Mutating a minibinder against a Nonomuraea DUF1795 domain-containing protein

The target is a DUF1795 domain-containing protein from Nonomuraea.

Target sequence: MTVTVPWPNEASPGLRPFQISVPGGWTAIEPPGALIAFLGPERAGFRPNVVVFGERLPEDLPLGDVAEQVLLDLGADSILRPVAPDDPVAIREATVTVEGRGCRHLVLVAGQPDLSAGGLRTVHILLGTQLAGAPDVLPDIFSSFSCE

Starting binder sequence: QPRKYDHFTFRELRREYREFERELDEELEEEDEEDEEERKEKRFRRRRKFAAKHVQEFSSGASIRREAQ

The predicted pose of the binder on its target:
């Protein structure tokens, strides 16, 4: 006797789909280790970009900690945080010097309940990067993020 | 003008990623006493760091510096 089991299901709900809007002329790629990345046109030797990650993580893992760890991994030693709750969305910002140039990083971490009863939630991470002093394109892209 | 992330570039990146994953799996096996949730988070963090680094290299002035010289 056999049973057919669909996926996703309540035991393994997968990741929630999302939408994001990027400016015209941006190119989508799929780097290993990320869900997707978007690269803008090169200006002053740098392509602004947004990388999207996702995983199901424990509900009690603070989203702000996740956001700060992203920036620490990129070499940040000073992280700006807004005066706002970190749930269901945490935002962090830092500037890091890369090869003699200042890069601004913006991080948004969003948590959504999933179908699982196991204490996990879908966590998406948006990591945006542009040269410090470049025209600020990241907030409009980040505000377009929608998970459903 | 063709970008560095065409199919040839991605093939090399995938090979590098497989080597990275093999090393990560070995590292985590040496830490078998750790909580499965901690291993999952550590793996996600390491994958995230790998991807972010390579996107940064694609985006950065490294290609302009190389071209300018």
């Amino acid at each position: 006797m056999t049973v057919t089991v669909p996926w996703p299901n309540e035991a393994s709900p997968g990741l929630r789909p999302f939408q994001i809007s990027v400016p015209g002329g941006w190119t989508a790629i799929e780097p290993p280790g990320a869900l997707i990345a978007f690269l803008g046109p090169e200006r002053a030797g740098f392509r602004p970009n947004v990388v999207v990650f996702g995983e199901r993580l424990p509900e009690d893992l603070p989203l702000g900690d996740v956001a700060e760890q992203v920036l620490l991994d990129l070499g940040a030693d000073s992280i700006l945080r807004p005066v706002a709750p970190d749930d269901p969305v945490a935002i962090r910002e830092a500037t890091v010097t890369v090869e003699g140039r200042g890069c601004r990083h913006l991080v948004l971490v969003a948590g959504q309940p999933d179908l699982s009863a196991g204490g996990l939630r879908t966590v998406h991470i948006l990591l945006g990067t542009q040269l410090a002093g470049a025209p600020d394109v990241l907030p409009d892209i980040f505000s377009s993020f929608s998970c459903e | 003008q063709p970008r560095k992330y065409d199919h040839f570039t991605f093939r090399e990146l995938r090979r590098e990623y497989r080597e990275f994953e093999r090393e990560l799996d070995e590292e985590l096996e040496e830490e078998d006493e750790e909580d499965e949730e901690e291993r999952k988070e550590k793996r996600f963090r390491r994958r995230r760091k790998f991807a972010a680094k390579h996107v940064q290299e694609f985006s950065s002035g490294a290609s302009i510096r190389r071209e300018a010289q």

Every structure and every effect on binding described here is a computed prediction, not a measurement.

Trial 1. The mutations F10T, A51K and S59N together have a strongly negative predicted effect. In the starting binder, F10 in helix 1 rests on target I29 and E30. In helix 2, A51 fits against target G33, A34 and F53, while S59 hydrogen-bonds to target N49 and the backbone of target R47. The variant cannot be placed reliably. Losing an aromatic ring, crowding a tight spot with lysine or disturbing the hydrogen bonds could each be responsible.

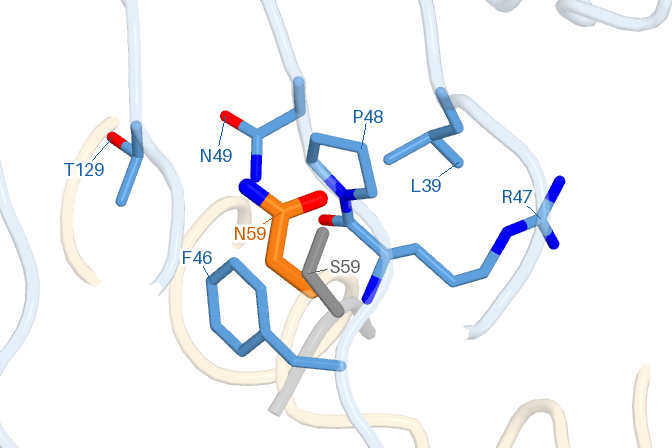
S59N laid onto the earlier pose near target F46, R47 and N49, with the old side chain gray, the new one orange and the target's residues blue. These views use one predicted model apiece and draw its polar contacts as dashes; a bond that most other predictions lack is treated as absent in the text.

Trial 2. With L13I, the modelled interaction is about as strong as in the starting design. Both side chains reach from helix 1 to target P32, so either hydrophobic isomer seems able to cover the proline ring. The mutation is not kept.

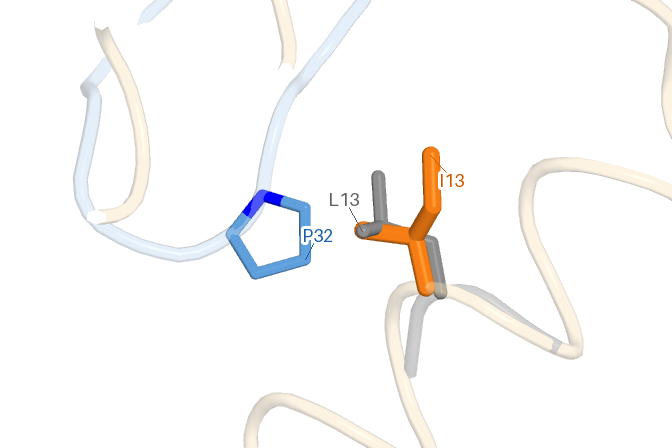
L13I beside target P32.

Trial 3. R65K leaves predicted affinity essentially unchanged and is set aside. Neither residue at this helix 3 position holds a steady contact with the target, and the swap preserves the positive charge.

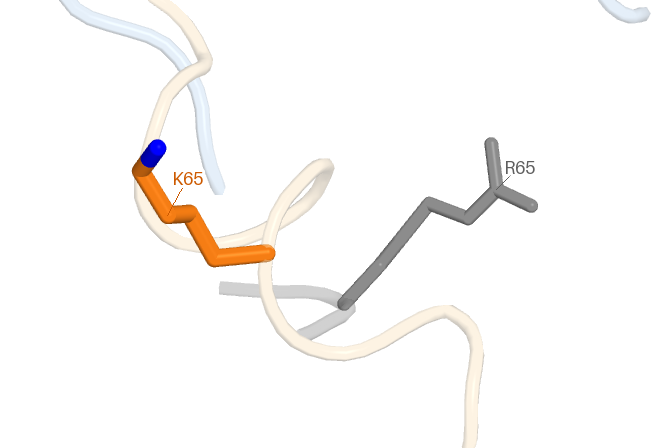
R65K, with the old binder laid onto the new pose and no target residue close enough to draw.

Trial 4. The predicted effect of A62V is neutral. Alanine in helix 3 only grazes target E99, and valine does the same, so its extra carbons appear to find nothing useful to cover. A62 stays.

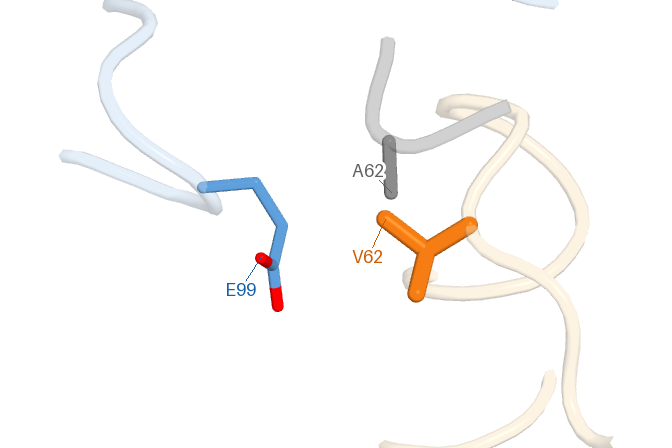
A62V beside target E99.

Trial 5. A variant carrying Y17L, F44L and S60E is predicted to bind far worse than the starting design, and it has no dependable pose. Y17 in helix 1 normally covers target P32 and G33. In helix 2, F44 spreads across target F53, G54, E55, L57 and I125, and S60 lies against target F46. Leucines may fill flat surfaces less well than rings do, and glutamate puts a charge beside a phenylalanine, but the trial cannot separate these effects.

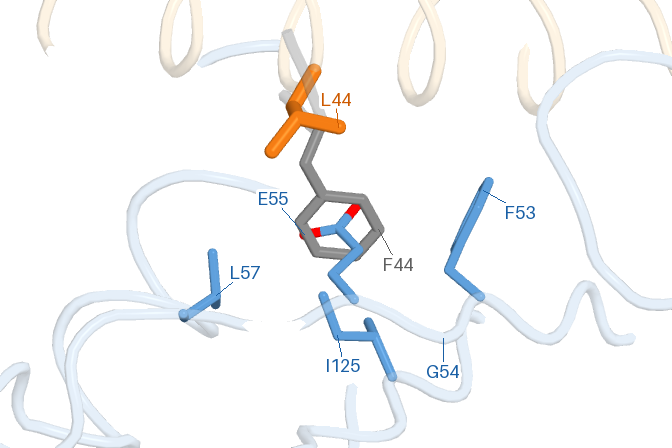
F44L among target F53, G54, E55, L57 and I125.

Trial 6. Combining R45Q and A51Y makes the modelled interface deteriorate sharply. R45 in helix 2 lies against target Q69 and forms a salt bridge with target D73, which neutral glutamine cannot reproduce. Tyrosine also needs far more room than A51 occupies beside target G33 and A34. With no trustworthy pose for the variant, either cause is possible.

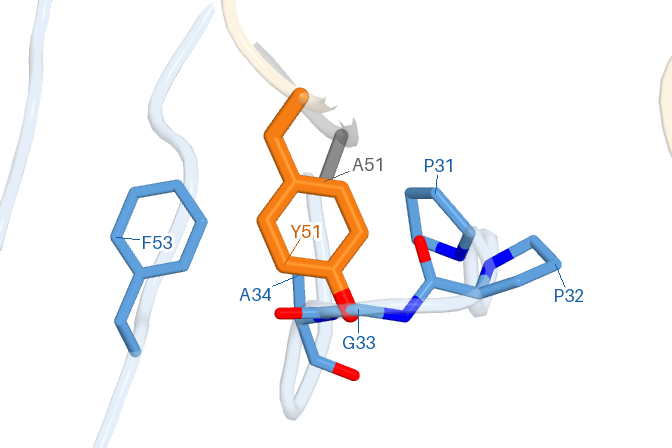
A51Y laid onto the earlier pose near target G33, A34 and F53.

Trial 7. R45V alone is predicted to bind about as well as the starting design and is not adopted. Valine gives up the salt bridge and the contact with target Q69, and just brushes target D73. The bridge therefore looks dispensable, perhaps because exposed charges are already well satisfied by water. This shifts suspicion in trial 6 toward A51Y, although valine is an imperfect stand-in for glutamine.

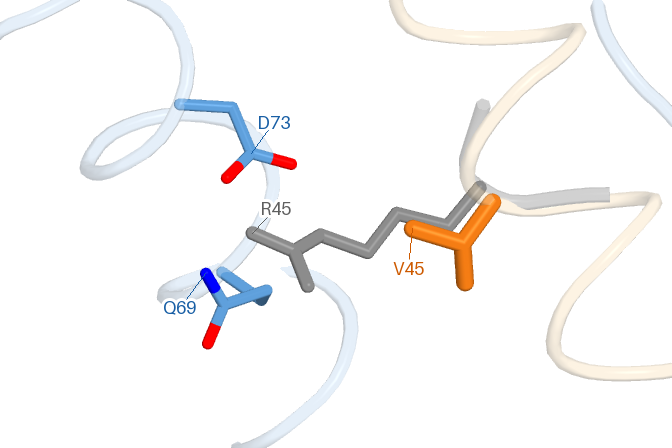
R45V near target Q69 and D73.

Trial 8. R47S is expected to reduce affinity, so it is dropped. Arginine and serine at this helix 2 position both make only glancing contact with target G33, which does not explain the loss. Elsewhere, binder K40 loses its hydrogen bond to the backbone of target R56, while binder Q56 gains one to target H105. Any cost may be indirect.

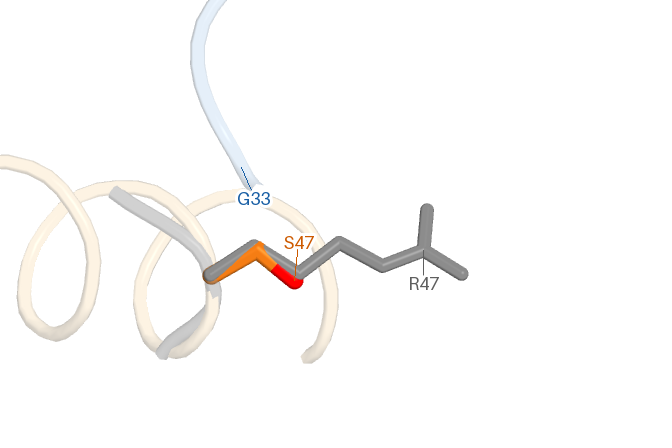
Binder mutation R47S beside target G33.

Trial 9. With P2Q, L13V and E34L, the modelled interaction gets stronger, and this variant replaces the starting sequence as the best design so far. V13 touches target P32 just as leucine did. Positions 2 and 34 lie in binder loops and have no steady target contact before or after. These contacts do not account for the gain, and no single mutation can take the credit.

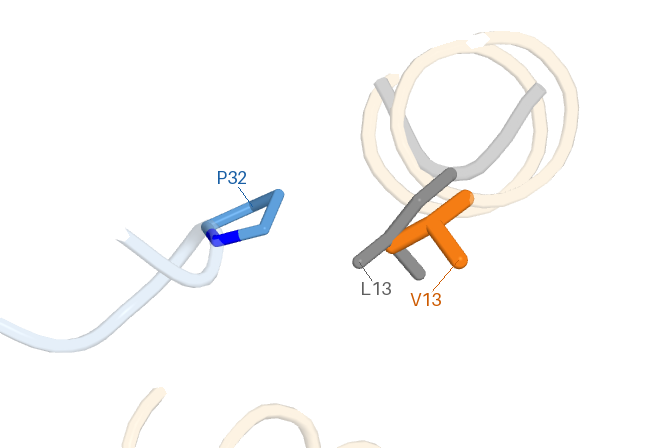
L13V beside target P32.

Trial 10. The pair R48E and A51M is expected to reduce affinity greatly relative to the new best design, and no reliable pose emerges. R48 in helix 2 lays its long side chain against target F53, V70 and I125 and forms a salt bridge with target D73. Glutamate is shorter and would repel that aspartate. Methionine may also crowd target G33 and A34, so the blame cannot be assigned.

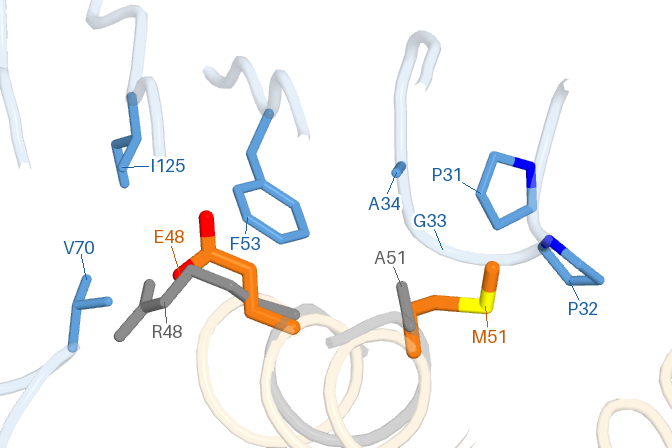
R48E and A51M laid onto the earlier pose near target G33, A34, F53, V70 and I125.

Trial 11. R47S, now made on the design from trial 9, has no appreciable predicted effect and is not kept. Once more, both residues merely skim target G33. The penalty in trial 8 thus seems to depend on the surrounding sequence or on variation between predictions, rather than on an essential arginine contact.

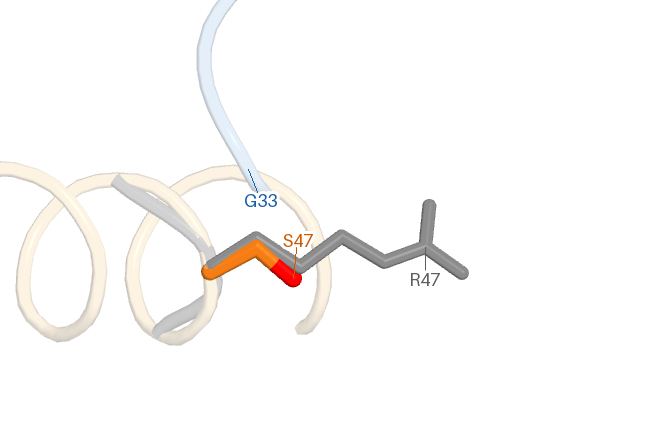
Binder mutation R47S next to target G33.

Trial 12. After F58M, the modelled interface neither improves nor deteriorates. F58 in helix 2 now sits on target L39. The flexible methionine reaches both L39 and target I29, and binder F10 also picks up I29. Either hydrophobic residue appears to suit this patch, and the added contacts bring no advantage, so F58 remains.

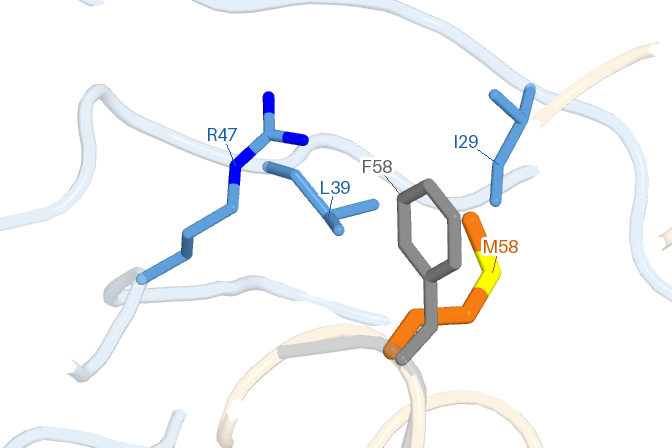
F58M near target I29, L39 and R47.

Trial 13. E41Q, R47K and V55P, all in helix 2, have a large negative predicted effect. Binder E41 and R47 have only marginal contacts, with target L61 and G33 respectively, whereas V55 nestles against target P31, N49 and V51. The variant has no credible pose. Proline is the likeliest cause, since it lacks the backbone NH that a helix needs, but it is not tested alone.

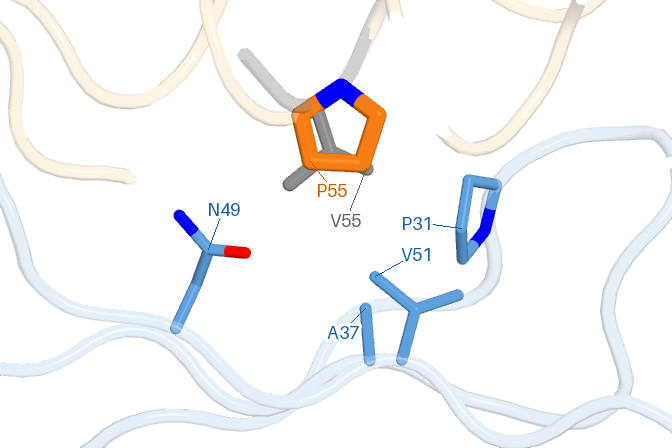
V55P among target P31, A37, N49 and V51.

Trial 14. The variant with K40R and E41I is predicted to bind better and becomes the best design so far. In helix 2, R40 keeps lysine's hydrogen bond to the backbone of target R56, though it still sits near that residue's positive charge. It also turns the contact with target E55 into a salt bridge and reaches target L120. Where E41 scarcely met target L61, I41 lies against both P58 and L61, a plausibly better match for these nonpolar residues. Either mutation or both may drive the gain, which comes despite binder R48 losing target I125 and binder Q56 losing target V98.

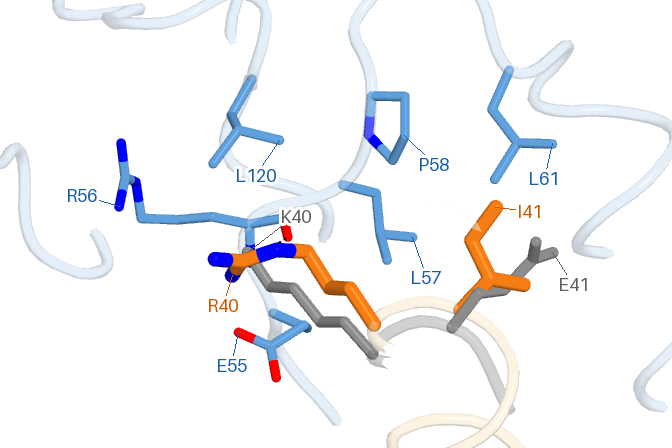
K40R and E41I near target E55, R56, P58, L61 and L120.

Trial 15. With F10L, A51L and F58V, the modelled interaction gets much weaker, and the binder has no convincing placement. Beforehand, F10 touches target I29, F58 lightly meets target L39 and R47, and A51 sits against target G33 and A34. The smaller replacements for the phenylalanines may leave gaps. This is also another severe loss involving a larger residue at position 51, which suggests that space there is tight.

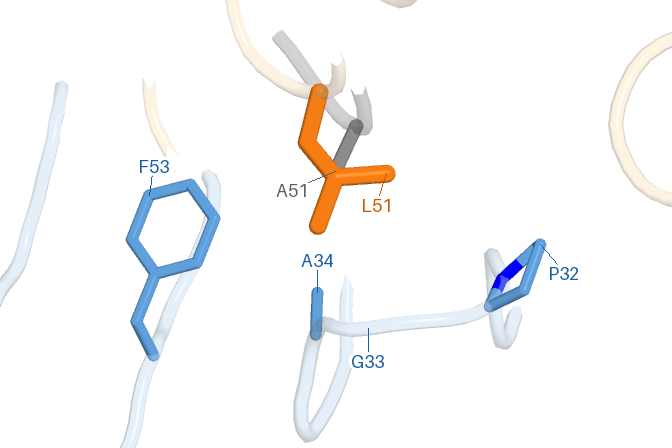
A51L near target P32, G33, A34 and F53.

Trial 16. R65T is predicted to bind much like the best design so far and is not carried forward. Neither side chain contacts the target steadily, although binder R40 gains a contact with target L57. Together with trial 3, this suggests that position 65 needs neither length nor charge.

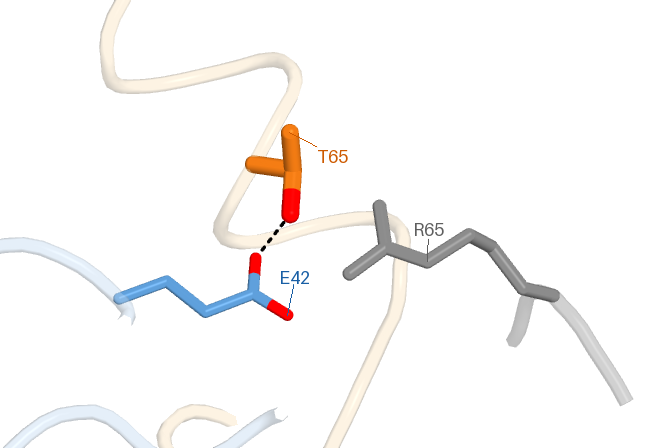
R65T near target E42, with the old binder laid onto the new pose.

Trial 17. H7E is expected to enhance affinity and is kept. Position 7 in helix 1 has no steady target contact as either residue, but the neighbouring loop engages. Binder Q2 hydrogen-bonds to the backbone of target E42, binder R3 makes a backbone hydrogen bond to target R47, and binder Y5 settles on target I29. Meanwhile, binder R40 loses target L120. Glutamate is often favorable near the start of a helix, so it may help by positioning that loop.

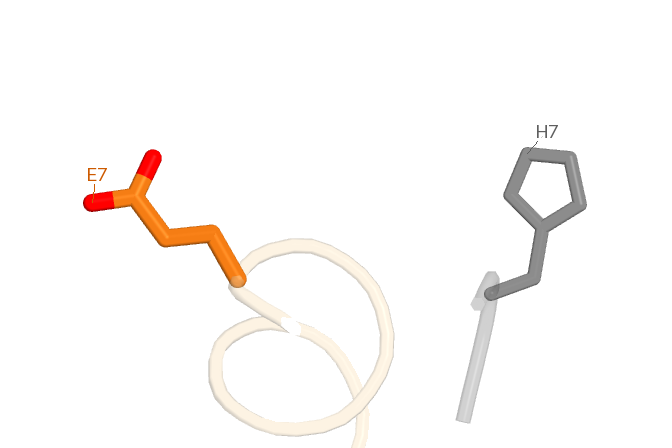
H7E, with the old binder laid onto the new pose and no target residue within drawing range.

Trial 18. Together, E37I, S59A and A68L have a roughly neutral predicted effect and are not retained. In helix 2, I37 keeps the contact with target P58 and removes a negative charge near target D60. A59 loses serine's side-chain hydrogen bonds to target R47 and N49, but keeps the backbone-to-backbone bond with R47 and still lies against target F46. Position 68 in helix 3 has no steady contact either way. The changes may each be minor, or they may cancel.

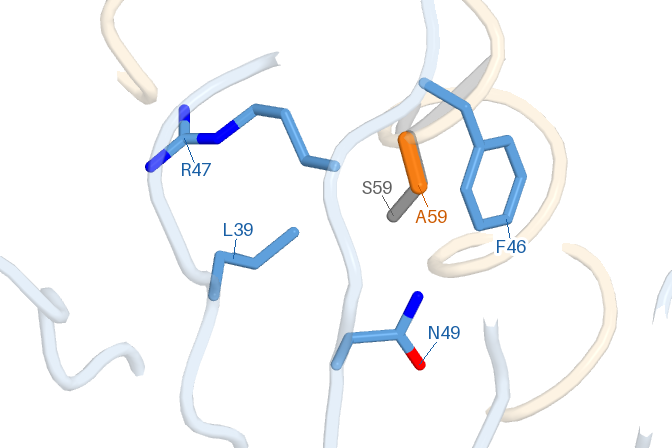
S59A near target L39, F46, R47 and N49.

The best design overall comes from trial 17 and carries P2Q, H7E, L13V, E34L, K40R and E41I. It is predicted to bind far better than the starting design, with a confidently modelled interface.

Final binder sequence: QQRKYDEFTFREVRREYREFERELDEELEEEDELDEEERRIKRFRRRRKFAAKHVQEFSSGASIRREAQ

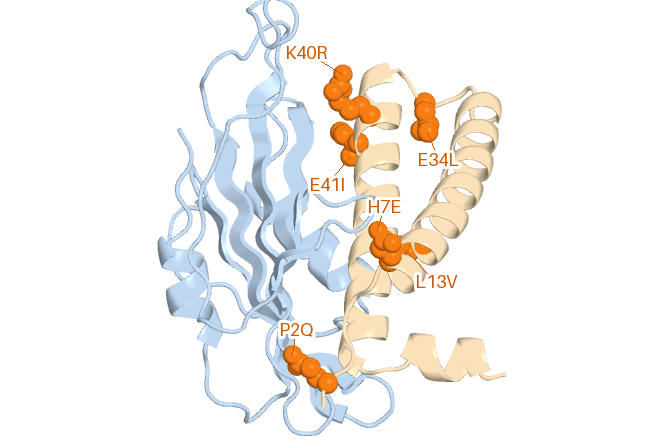
The whole final complex, with the target pale blue, the binder pale orange and the side chains that differ from the start as orange spheres.

Against this target, the predictions favor an intact helix 2 as the main binding surface. The best design puts aromatic F44 over target F53, L57 and I125, long and positive R48 by target V70 and D73, small A51 against target G33 and A34, and V55 against target P31 and V51. These positions change only in combinations, so their individual importance is inferred. Arginine at binder position 40, by the backbone of target R56, is favored together with isoleucine at 41, on target P58 and L61. Position 58 accepts phenylalanine or methionine, and a small residue at 59 maintains backbone pairing with target R47.

Outside that helix, the models favor an aliphatic residue at 13 alongside Y17 to cover target P32, and glutamate at 7, with the N-terminal loop lying against the target. Binder positions 45, 62 and 65 tolerate the single mutations tried, even though R45 and R65 form salt bridges with target D73 and E99 in the final model. The changes to avoid are those found in the combinations predicted to bind far worse, chiefly bulk at 51, negative charge at 48, proline at 55 and loss of the ring at 44, with similar caution for the rings at 10 and 17.